# Editing a minibinder against FAD assembly factor SdhE

The target was FAD assembly factor SdhE from a Gammaproteobacteria bacterium.

Target sequence: MDDKEVLWKCRRGTKELDILMLTFYQKFYKTASKSQKNGFIKLLSLEDPIIYDLLLNKISLKDIAVNEIADMIRNMSLKSS

Starting binder sequence: MKKIAKNFLKEAEKAKDSEIFEIFEKYREKYFKEYKKNPKRYRGSGKMFKYFLKSGKNAPREGLLLLFVVYFLVLEEEINQ

All structures and binding effects described here came from computation, not from measurement.

## Phenylalanine 52 to leucine and serine 55 to tyrosine

Both edits fell in binder helix 3, where Phe52 rested against target Leu56 and Ser55 made a backbone hydrogen bond to target Lys58. The predicted verdict was beneficial, and this variant became the best design so far.

Both new residues kept those contacts, and binder Tyr51 gained a hydrogen bond to the backbone of target Pro49. The helix may have settled more favorably, though neither edit could be credited alone.

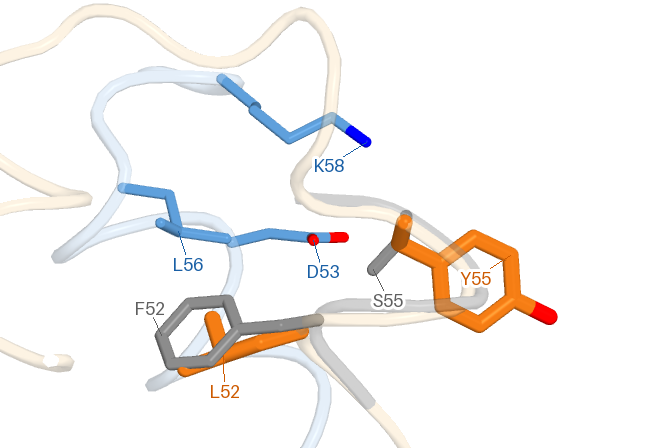
Phenylalanine 52 to leucine and serine 55 to tyrosine, with old side chains gray, new ones orange, and target Asp53, Leu56 and Lys58 blue. Throughout, dashed lines are the polar contacts of just the one model drawn; the text follows the consensus of the predictions, so the two can differ.

## Methionine 48 to valine and valine 69 to isoleucine

Binder Met48, in helix 3, lay against target Glu16 and Tyr52, while Val69 in helix 4 grazed target Leu78. This variant's predicted affinity came out behind that of the best design so far.

Binder Val48 kept both partners and Ile69 packed against target Leu78, but binder Tyr51 traded target Pro49 for other contacts. A short, branched valine may have fitted less well than flexible methionine.

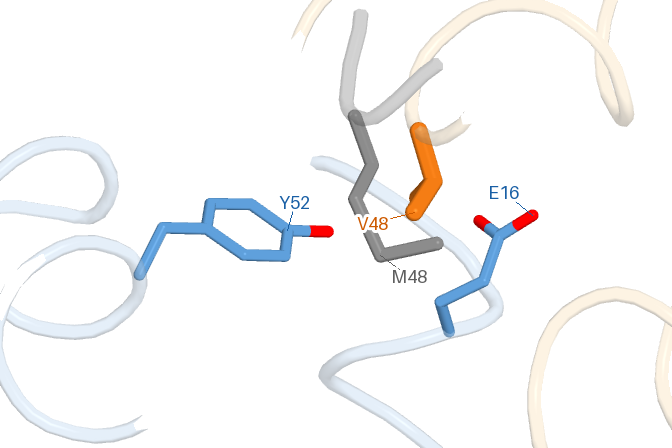
Methionine 48 to valine, beside target Glu16 and Tyr52.

## Methionine 48 to leucine, leucine 73 to valine and valine 74 to lysine

Binder Met48 touched target Glu16 and Tyr52. In binder helix 4, Leu73 met target Leu78, and Val74 met target Lys15 and Glu16. When these edits were modeled, the complex was destabilized.

Binder Leu48 kept methionine's partners and Lys74 added a salt bridge to target Glu16, but the new valine only brushed target Ile19. The added charge pair apparently could not offset the changes in packing.

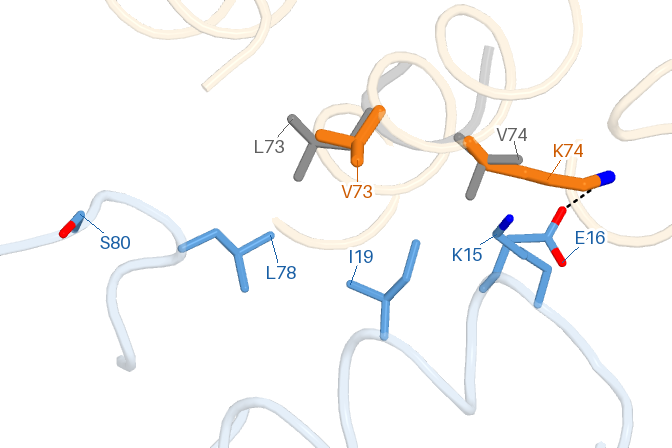
Valine 74 to lysine and leucine 73 to valine, near target Lys15, Glu16, Ile19 and Leu78.

## Alanine 59 to glycine and glutamate 77 to leucine

Ala59, in a binder loop, sat against target Leu56 and Lys58, and Glu77 in helix 4 scarcely reached target Ile19. The edited binder was predicted to fall far short of the best design so far.

No reliable binding arrangement emerged. Glycine removes a methyl group and loosens the backbone, which may have hurt, but its effect could not be separated from leucine's.

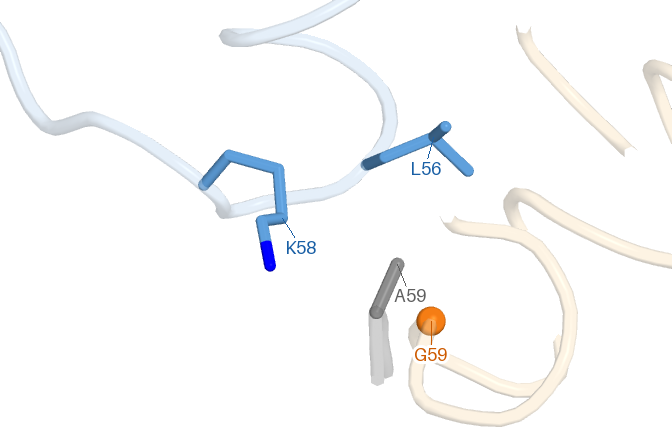
Alanine 59 to glycine, beside target Leu56 and Lys58.

## Tyrosine 51 to histidine and glycine 63 to serine

Binder Tyr51, in helix 3, hydrogen-bonded to target Asp53 and the Pro49 backbone and leaned on target Tyr52. Binder Gly63, in helix 4, skimmed target Leu55, Leu56 and Arg74. The model left the interface about as strong as before, and the edits were not kept.

Histidine retained target Tyr52 and Asp53, and serine hydrogen-bonded to the backbone of target Leu55. Contacts lost at target Pro49 and Leu56 may have helped cancel that gain.

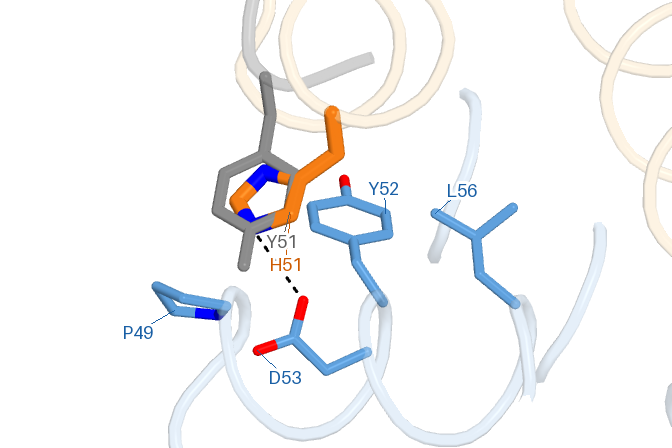
Tyrosine 51 to histidine, among target Pro49, Tyr52, Asp53 and Leu56.

## Lysine 2 to arginine, leucine 73 to alanine and glutamate 78 to glutamine

On the binder, Lys2 had no lasting target contact, Leu73 touched target Leu78, and Glu78 in helix 4 formed a salt bridge with target Lys15. The computed verdict was detrimental.

Neither arginine nor alanine held a steady contact, and glutamine only grazed target Lys15. Giving up both nonpolar packing and a charge pair probably explained the decline.

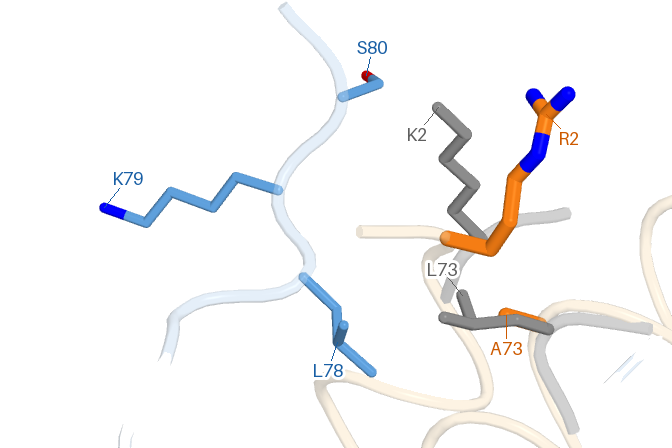
Lysine 2 to arginine and leucine 73 to alanine, with target Leu78, Lys79 and Ser80.

## Alanine 59 to leucine and glutamate 77 to phenylalanine

Binder Ala59 nestled against target Leu56 and Lys58, while binder Glu77 lay at the fringe of target Ile19. Predicted affinity came out far behind that of the best design so far.

The binder could not be placed with confidence. Both smaller and larger residues had now fared badly at position 59, suggesting a snug fit for alanine, but each came with a hydrophobic residue at 77 that could equally have been responsible.

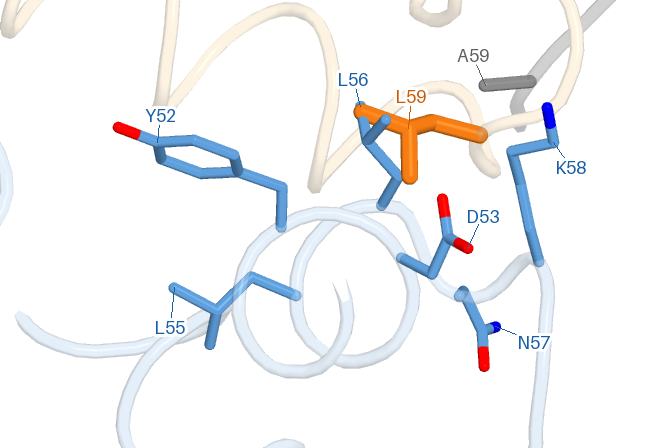
Alanine 59 to leucine, laid onto the earlier design's pose, near target Leu56, Asn57 and Lys58.

## Glycine 56 to alanine and leucine 73 to valine

Binder loop residue Gly56 lightly touched target Leu56, and binder Leu73 rested on target Leu78. When the pair of edits was modeled, the complex was greatly destabilized.

Alanine merely brushed target Lys58, as valine did target Ile19, and helix 3 lost contacts with target Pro49 and Leu56. The same valine had appeared in a milder decline earlier, hinting that the loop needed glycine's backbone freedom.

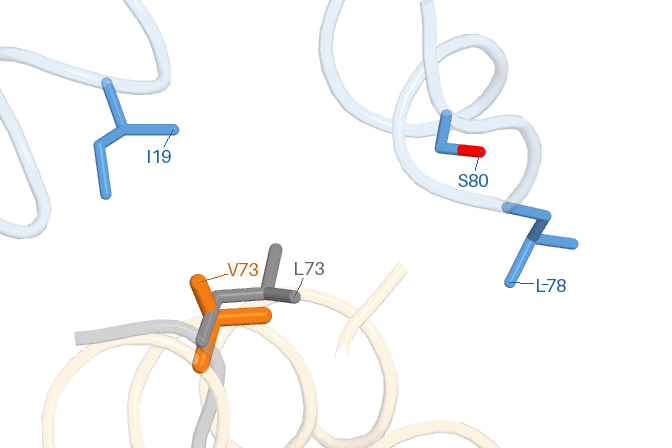
Leucine 73 to valine, near target Ile19, Leu78 and Ser80.

## Lysine 2 to serine, valine 70 to glutamine and glutamate 77 to proline

Binder Val70, in helix 4, fitted against target Glu16, Ile19 and Leu20. Binder Lys2 had no stable partner, and Glu77 just reached target Ile19. This variant was predicted to underperform the best design so far by a wide margin.

Glutamine lost target Ile19, while serine and proline made no steady contacts. A polar amide on a largely nonpolar patch and a helix-breaking proline were both plausible causes.

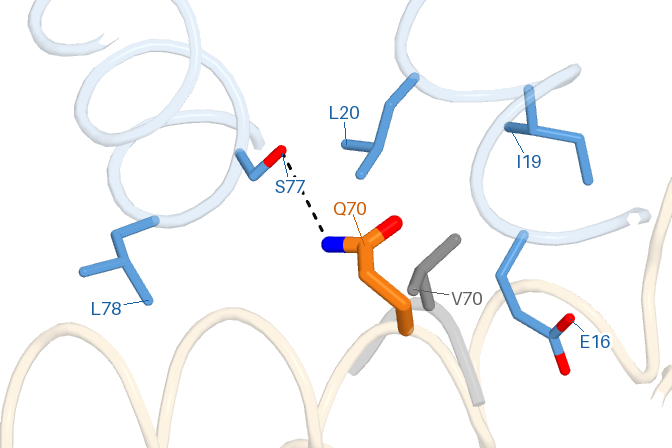
Valine 70 to glutamine, facing target Glu16, Ile19 and Leu20.

## Methionine 48 to tryptophan, glycine 56 to leucine and glutamate 77 to tryptophan

Binder Met48 contacted target Glu16 and Tyr52, whereas binder Gly56 and Glu77 only skirted target Leu56 and Ile19, respectively. The model indicated a much weaker interface.

It gave no dependable structure from which to read contacts. All three edits added bulk, so crowding or a distorted loop was a reasonable guess.

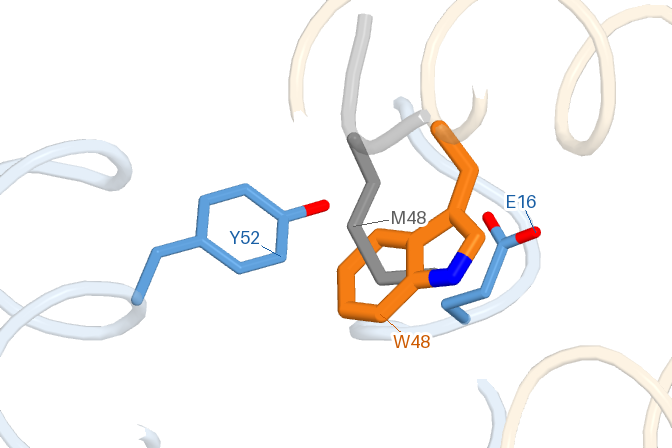
Methionine 48 to tryptophan, beside target Glu16 and Tyr52.

## Proline 60 to phenylalanine and tyrosine 71 to histidine

Binder loop residue Pro60 lay on target Asn57, and Tyr71 in helix 4 had marginal contact with target Glu16. The predicted verdict was strongly detrimental.

The binder's placement became uncertain. Proline may have held the loop in shape, or tyrosine may have supported the binder's own fold.

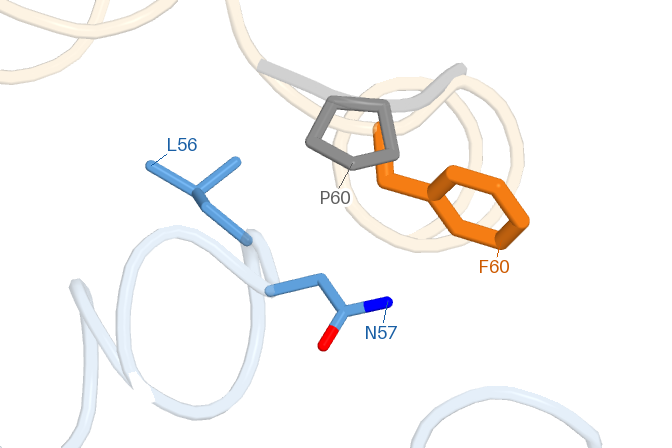
Proline 60 to phenylalanine, beside target Leu56 and Asn57.

## Serine 45 to histidine and glutamate 77 to asparagine

In the best design so far, binder loop residue Ser45 had no consistent target contact, and binder Glu77 grazed target Ile19. The variant's predicted affinity came out ahead, and both edits were carried forward.

Binder His45 hydrogen-bonded to target Glu16, and binder Tyr42 gained hydrogen bonds to target Glu16 and the Lys15 backbone. Asparagine made no steady contact. The new polar network probably outweighed bonds lost at target Pro49 and Lys58, although removing the charge at 77 could also have helped.

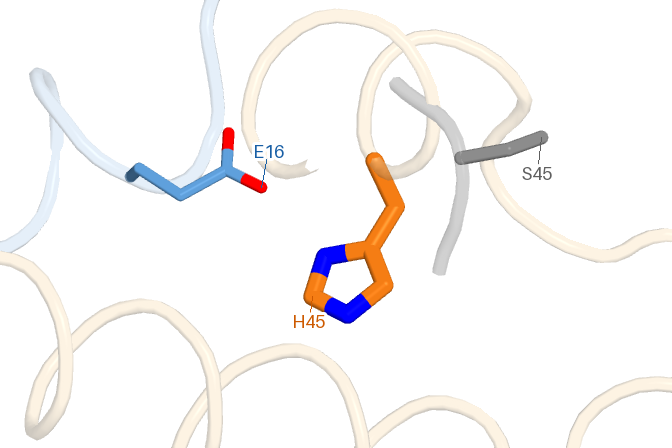
Serine 45 to histidine, beside target Glu16, with the old binder laid onto the new pose.

## Glycine 44 to asparagine, glycine 63 to isoleucine and valine 74 to histidine

Binder loop residue Gly44 skimmed target Glu16, as Gly63 did target Leu55, Leu56 and Arg74. Binder Val74 pressed against target Lys15 and Glu16. The edited binder was predicted to bind far more weakly than the best design so far.

No trustworthy arrangement was found. Larger side chains, particularly isoleucine in place of glycine, may have kept helix 4 from approaching the target.

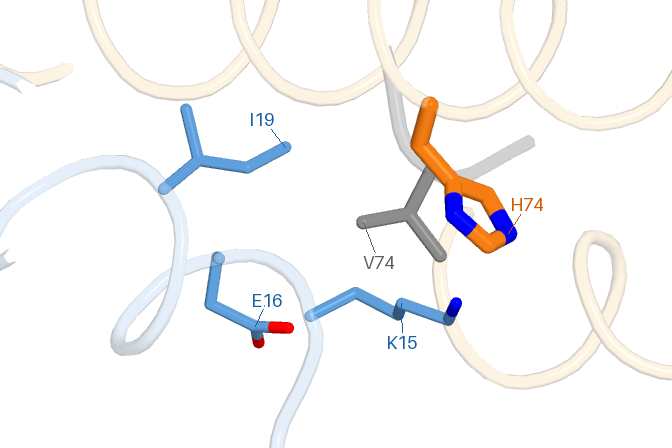
Valine 74 to histidine, near target Lys15, Glu16 and Ile19.

## Leucine 66 to phenylalanine, leucine 73 to isoleucine and glutamate 78 to leucine

Along binder helix 4, Leu66 touched target Leu20, Ile73 and Leu78. Binder Leu73 now met target Ile19, and binder Glu78 paired with target Lys15. The model indicated a stronger interface, making this the best design so far.

Phenylalanine packed against target Leu20, Ile73 and Arg74, isoleucine against target Leu78, and leucine against target Lys15. Binder Tyr42 lost its bonds, but the backbones of binder Arg43 and Gly44 bonded to target Lys15, and that of Gly46 to target Glu16. Fuller packing and a better-seated loop seemed to repay the lost salt bridge, though no edit was tested alone.

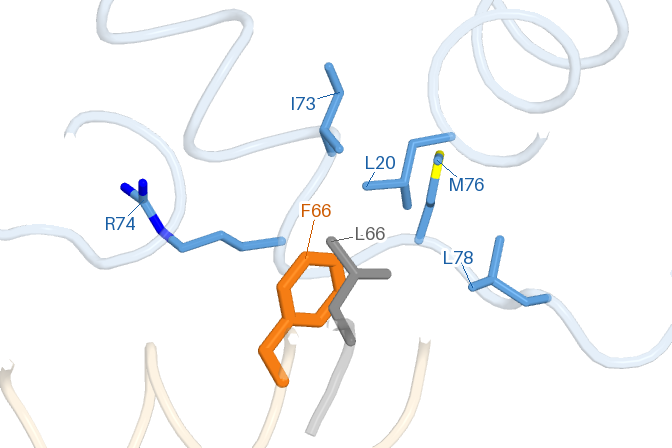
Leucine 66 to phenylalanine, among target Leu20, Ile73, Arg74 and Leu78.

## Methionine 48 to arginine, phenylalanine 66 to leucine and valine 70 to alanine

Binder Met48 touched target Glu16 and Tyr52, Phe66 covered target Leu20, Ile73 and Arg74, and binder Val70 met target Glu16 and Leu20. The computed verdict was severely detrimental.

Arginine formed a salt bridge with target Glu16 but left target Tyr52, and several loop hydrogen bonds vanished. Leucine lost target Arg74, and alanine lost target Leu20. Arginine may have competed with the loop while the smaller residues thinned the packing.

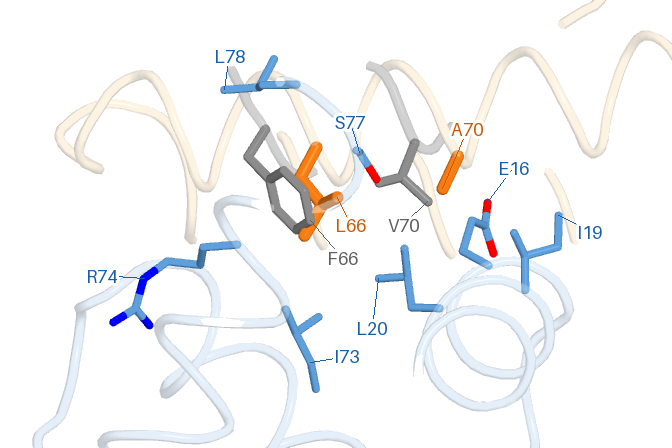
Phenylalanine 66 to leucine and valine 70 to alanine, facing target Glu16, Leu20, Ile73 and Arg74.

## Lysine 6 to glutamate and methionine 48 to arginine

Binder Lys6, in helix 1, had no regular partner, while Met48 bridged target Glu16 and Tyr52. Predicted affinity fell far behind that of the best design so far.

The binder shifted and lost loop hydrogen bonds, with glutamate just reaching target Ser80 and Ser81. Arginine again left target Tyr52, this time landing near the like charge of target Lys15. Lost packing and repulsion were both likely contributors.

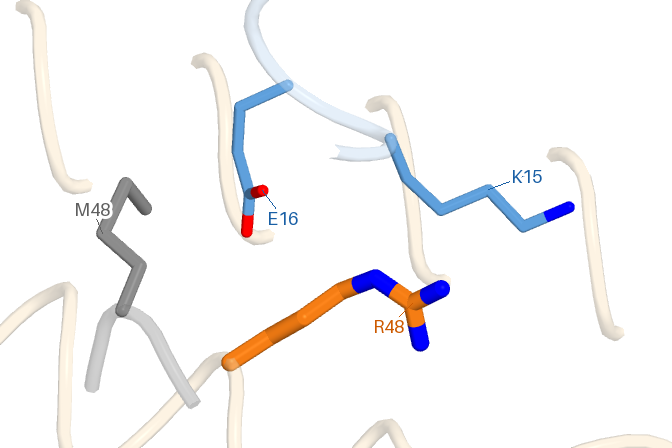
Methionine 48 to arginine, near target Lys15 and Glu16, with the old binder laid onto the new pose.

## Methionine 48 to arginine and phenylalanine 66 to leucine

Binder Met48 rested on target Glu16 and Tyr52, and binder Phe66 on target Leu20, Ile73 and Arg74. When these edits were modeled, the complex was sharply destabilized.

Its geometry was too uncertain to interpret. Arginine 48 was common to three large declines, making it the leading suspect, though it was never isolated.

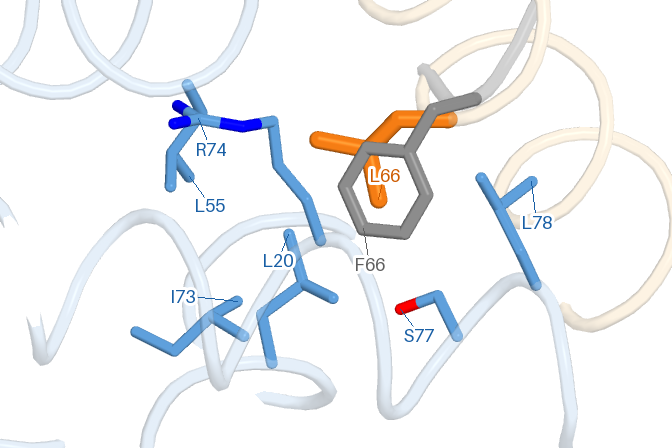
Phenylalanine 66 to leucine, among target Leu20, Leu55, Ile73 and Arg74.

## Methionine 48 to tyrosine and asparagine 77 to glutamine

Binder Met48 lay against target Glu16 and Tyr52, and binder Asn77 faintly touched target Ile19 and Ser81. This variant was predicted to underperform the best design so far considerably.

Tyrosine kept both partners and added target Thr14, while glutamine stayed peripheral. However, binder Arg43, Gly44 and Gly46 lost their backbone bonds to the target, suggesting that the rigid ring displaced the loop.

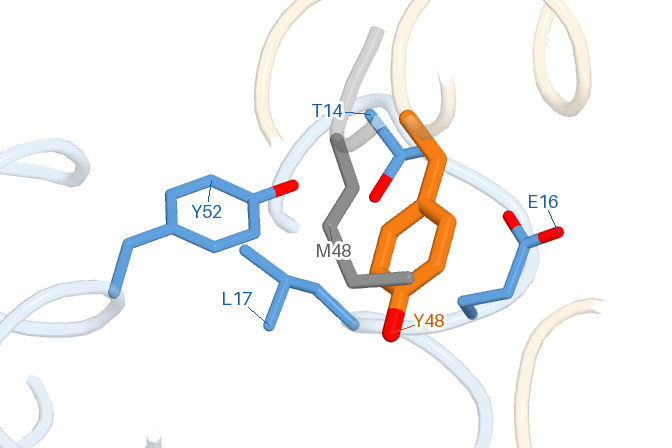
Methionine 48 to tyrosine, among target Thr14, Glu16, Leu17 and Tyr52.

## Tyrosine 55 to leucine and leucine 67 to histidine

Binder Tyr55 made a backbone hydrogen bond to target Lys58, and Leu67 in helix 4 sat on target Leu55 and Leu56. The model indicated a greatly weakened interface.

No convincing placement emerged. Since leucine could in principle keep a backbone bond, setting polar histidine against the target's leucines seemed the likelier cause.

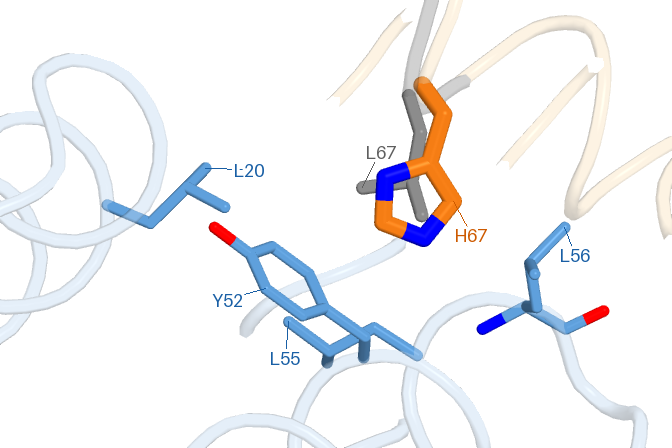
Leucine 67 to histidine, facing target Leu20, Tyr52, Leu55 and Leu56.

## What the predictions favored

The best design overall was predicted to bind far better than the start, with a confidently modeled interface. It combined serine 45 to histidine, phenylalanine 52 to leucine, serine 55 to tyrosine, leucine 66 to phenylalanine, leucine 73 to isoleucine, glutamate 77 to asparagine and glutamate 78 to leucine.

Final binder sequence: MKKIAKNFLKEAEKAKDSEIFEIFEKYREKYFKEYKKNPKRYRGHGKMFKYLLKYGKNAPREGLLFLFVVYFIVLENLINQ

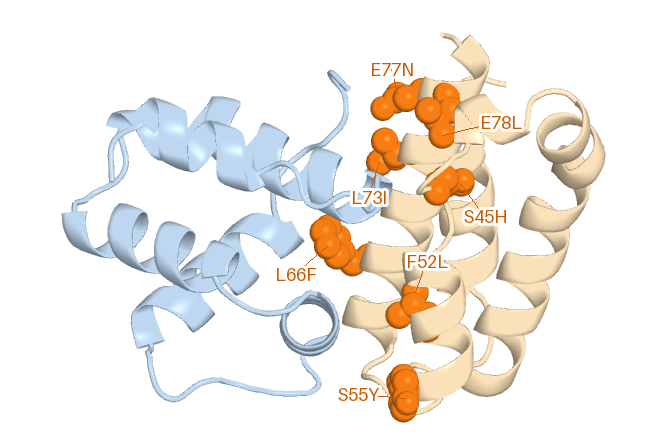
The final complex, with the target pale blue, the binder pale orange and side chains that differ from the start as orange spheres.

The predictions favored a nonpolar face on binder helix 4. Binder Phe66 and Val70 covered the patch around target Leu20, binder Ile73 met target Leu78, and binder Val74 and Leu78 lay along target Lys15. Binder Leu52, Ala59, Leu64 and Leu67 surrounded target Leu56. Polar contacts flanked this packing: binder His45 and the neighboring loop backbone engaged target Lys15 and Glu16, binder Tyr51 bonded to target Asp53, and the binder Tyr55 backbone to target Lys58.

Because edits always came in groups, the warnings were inferences. The predictions favored flexible, uncharged methionine at binder position 48, since every variant replacing it declined, even with a new salt bridge. They disfavored variants with polar residues at binder positions 67, 70 or 74, shorter side chains at 73, large hydrophobic residues or proline at 77, or replacements for the binder's loop residues Gly56, Ala59 and Pro60.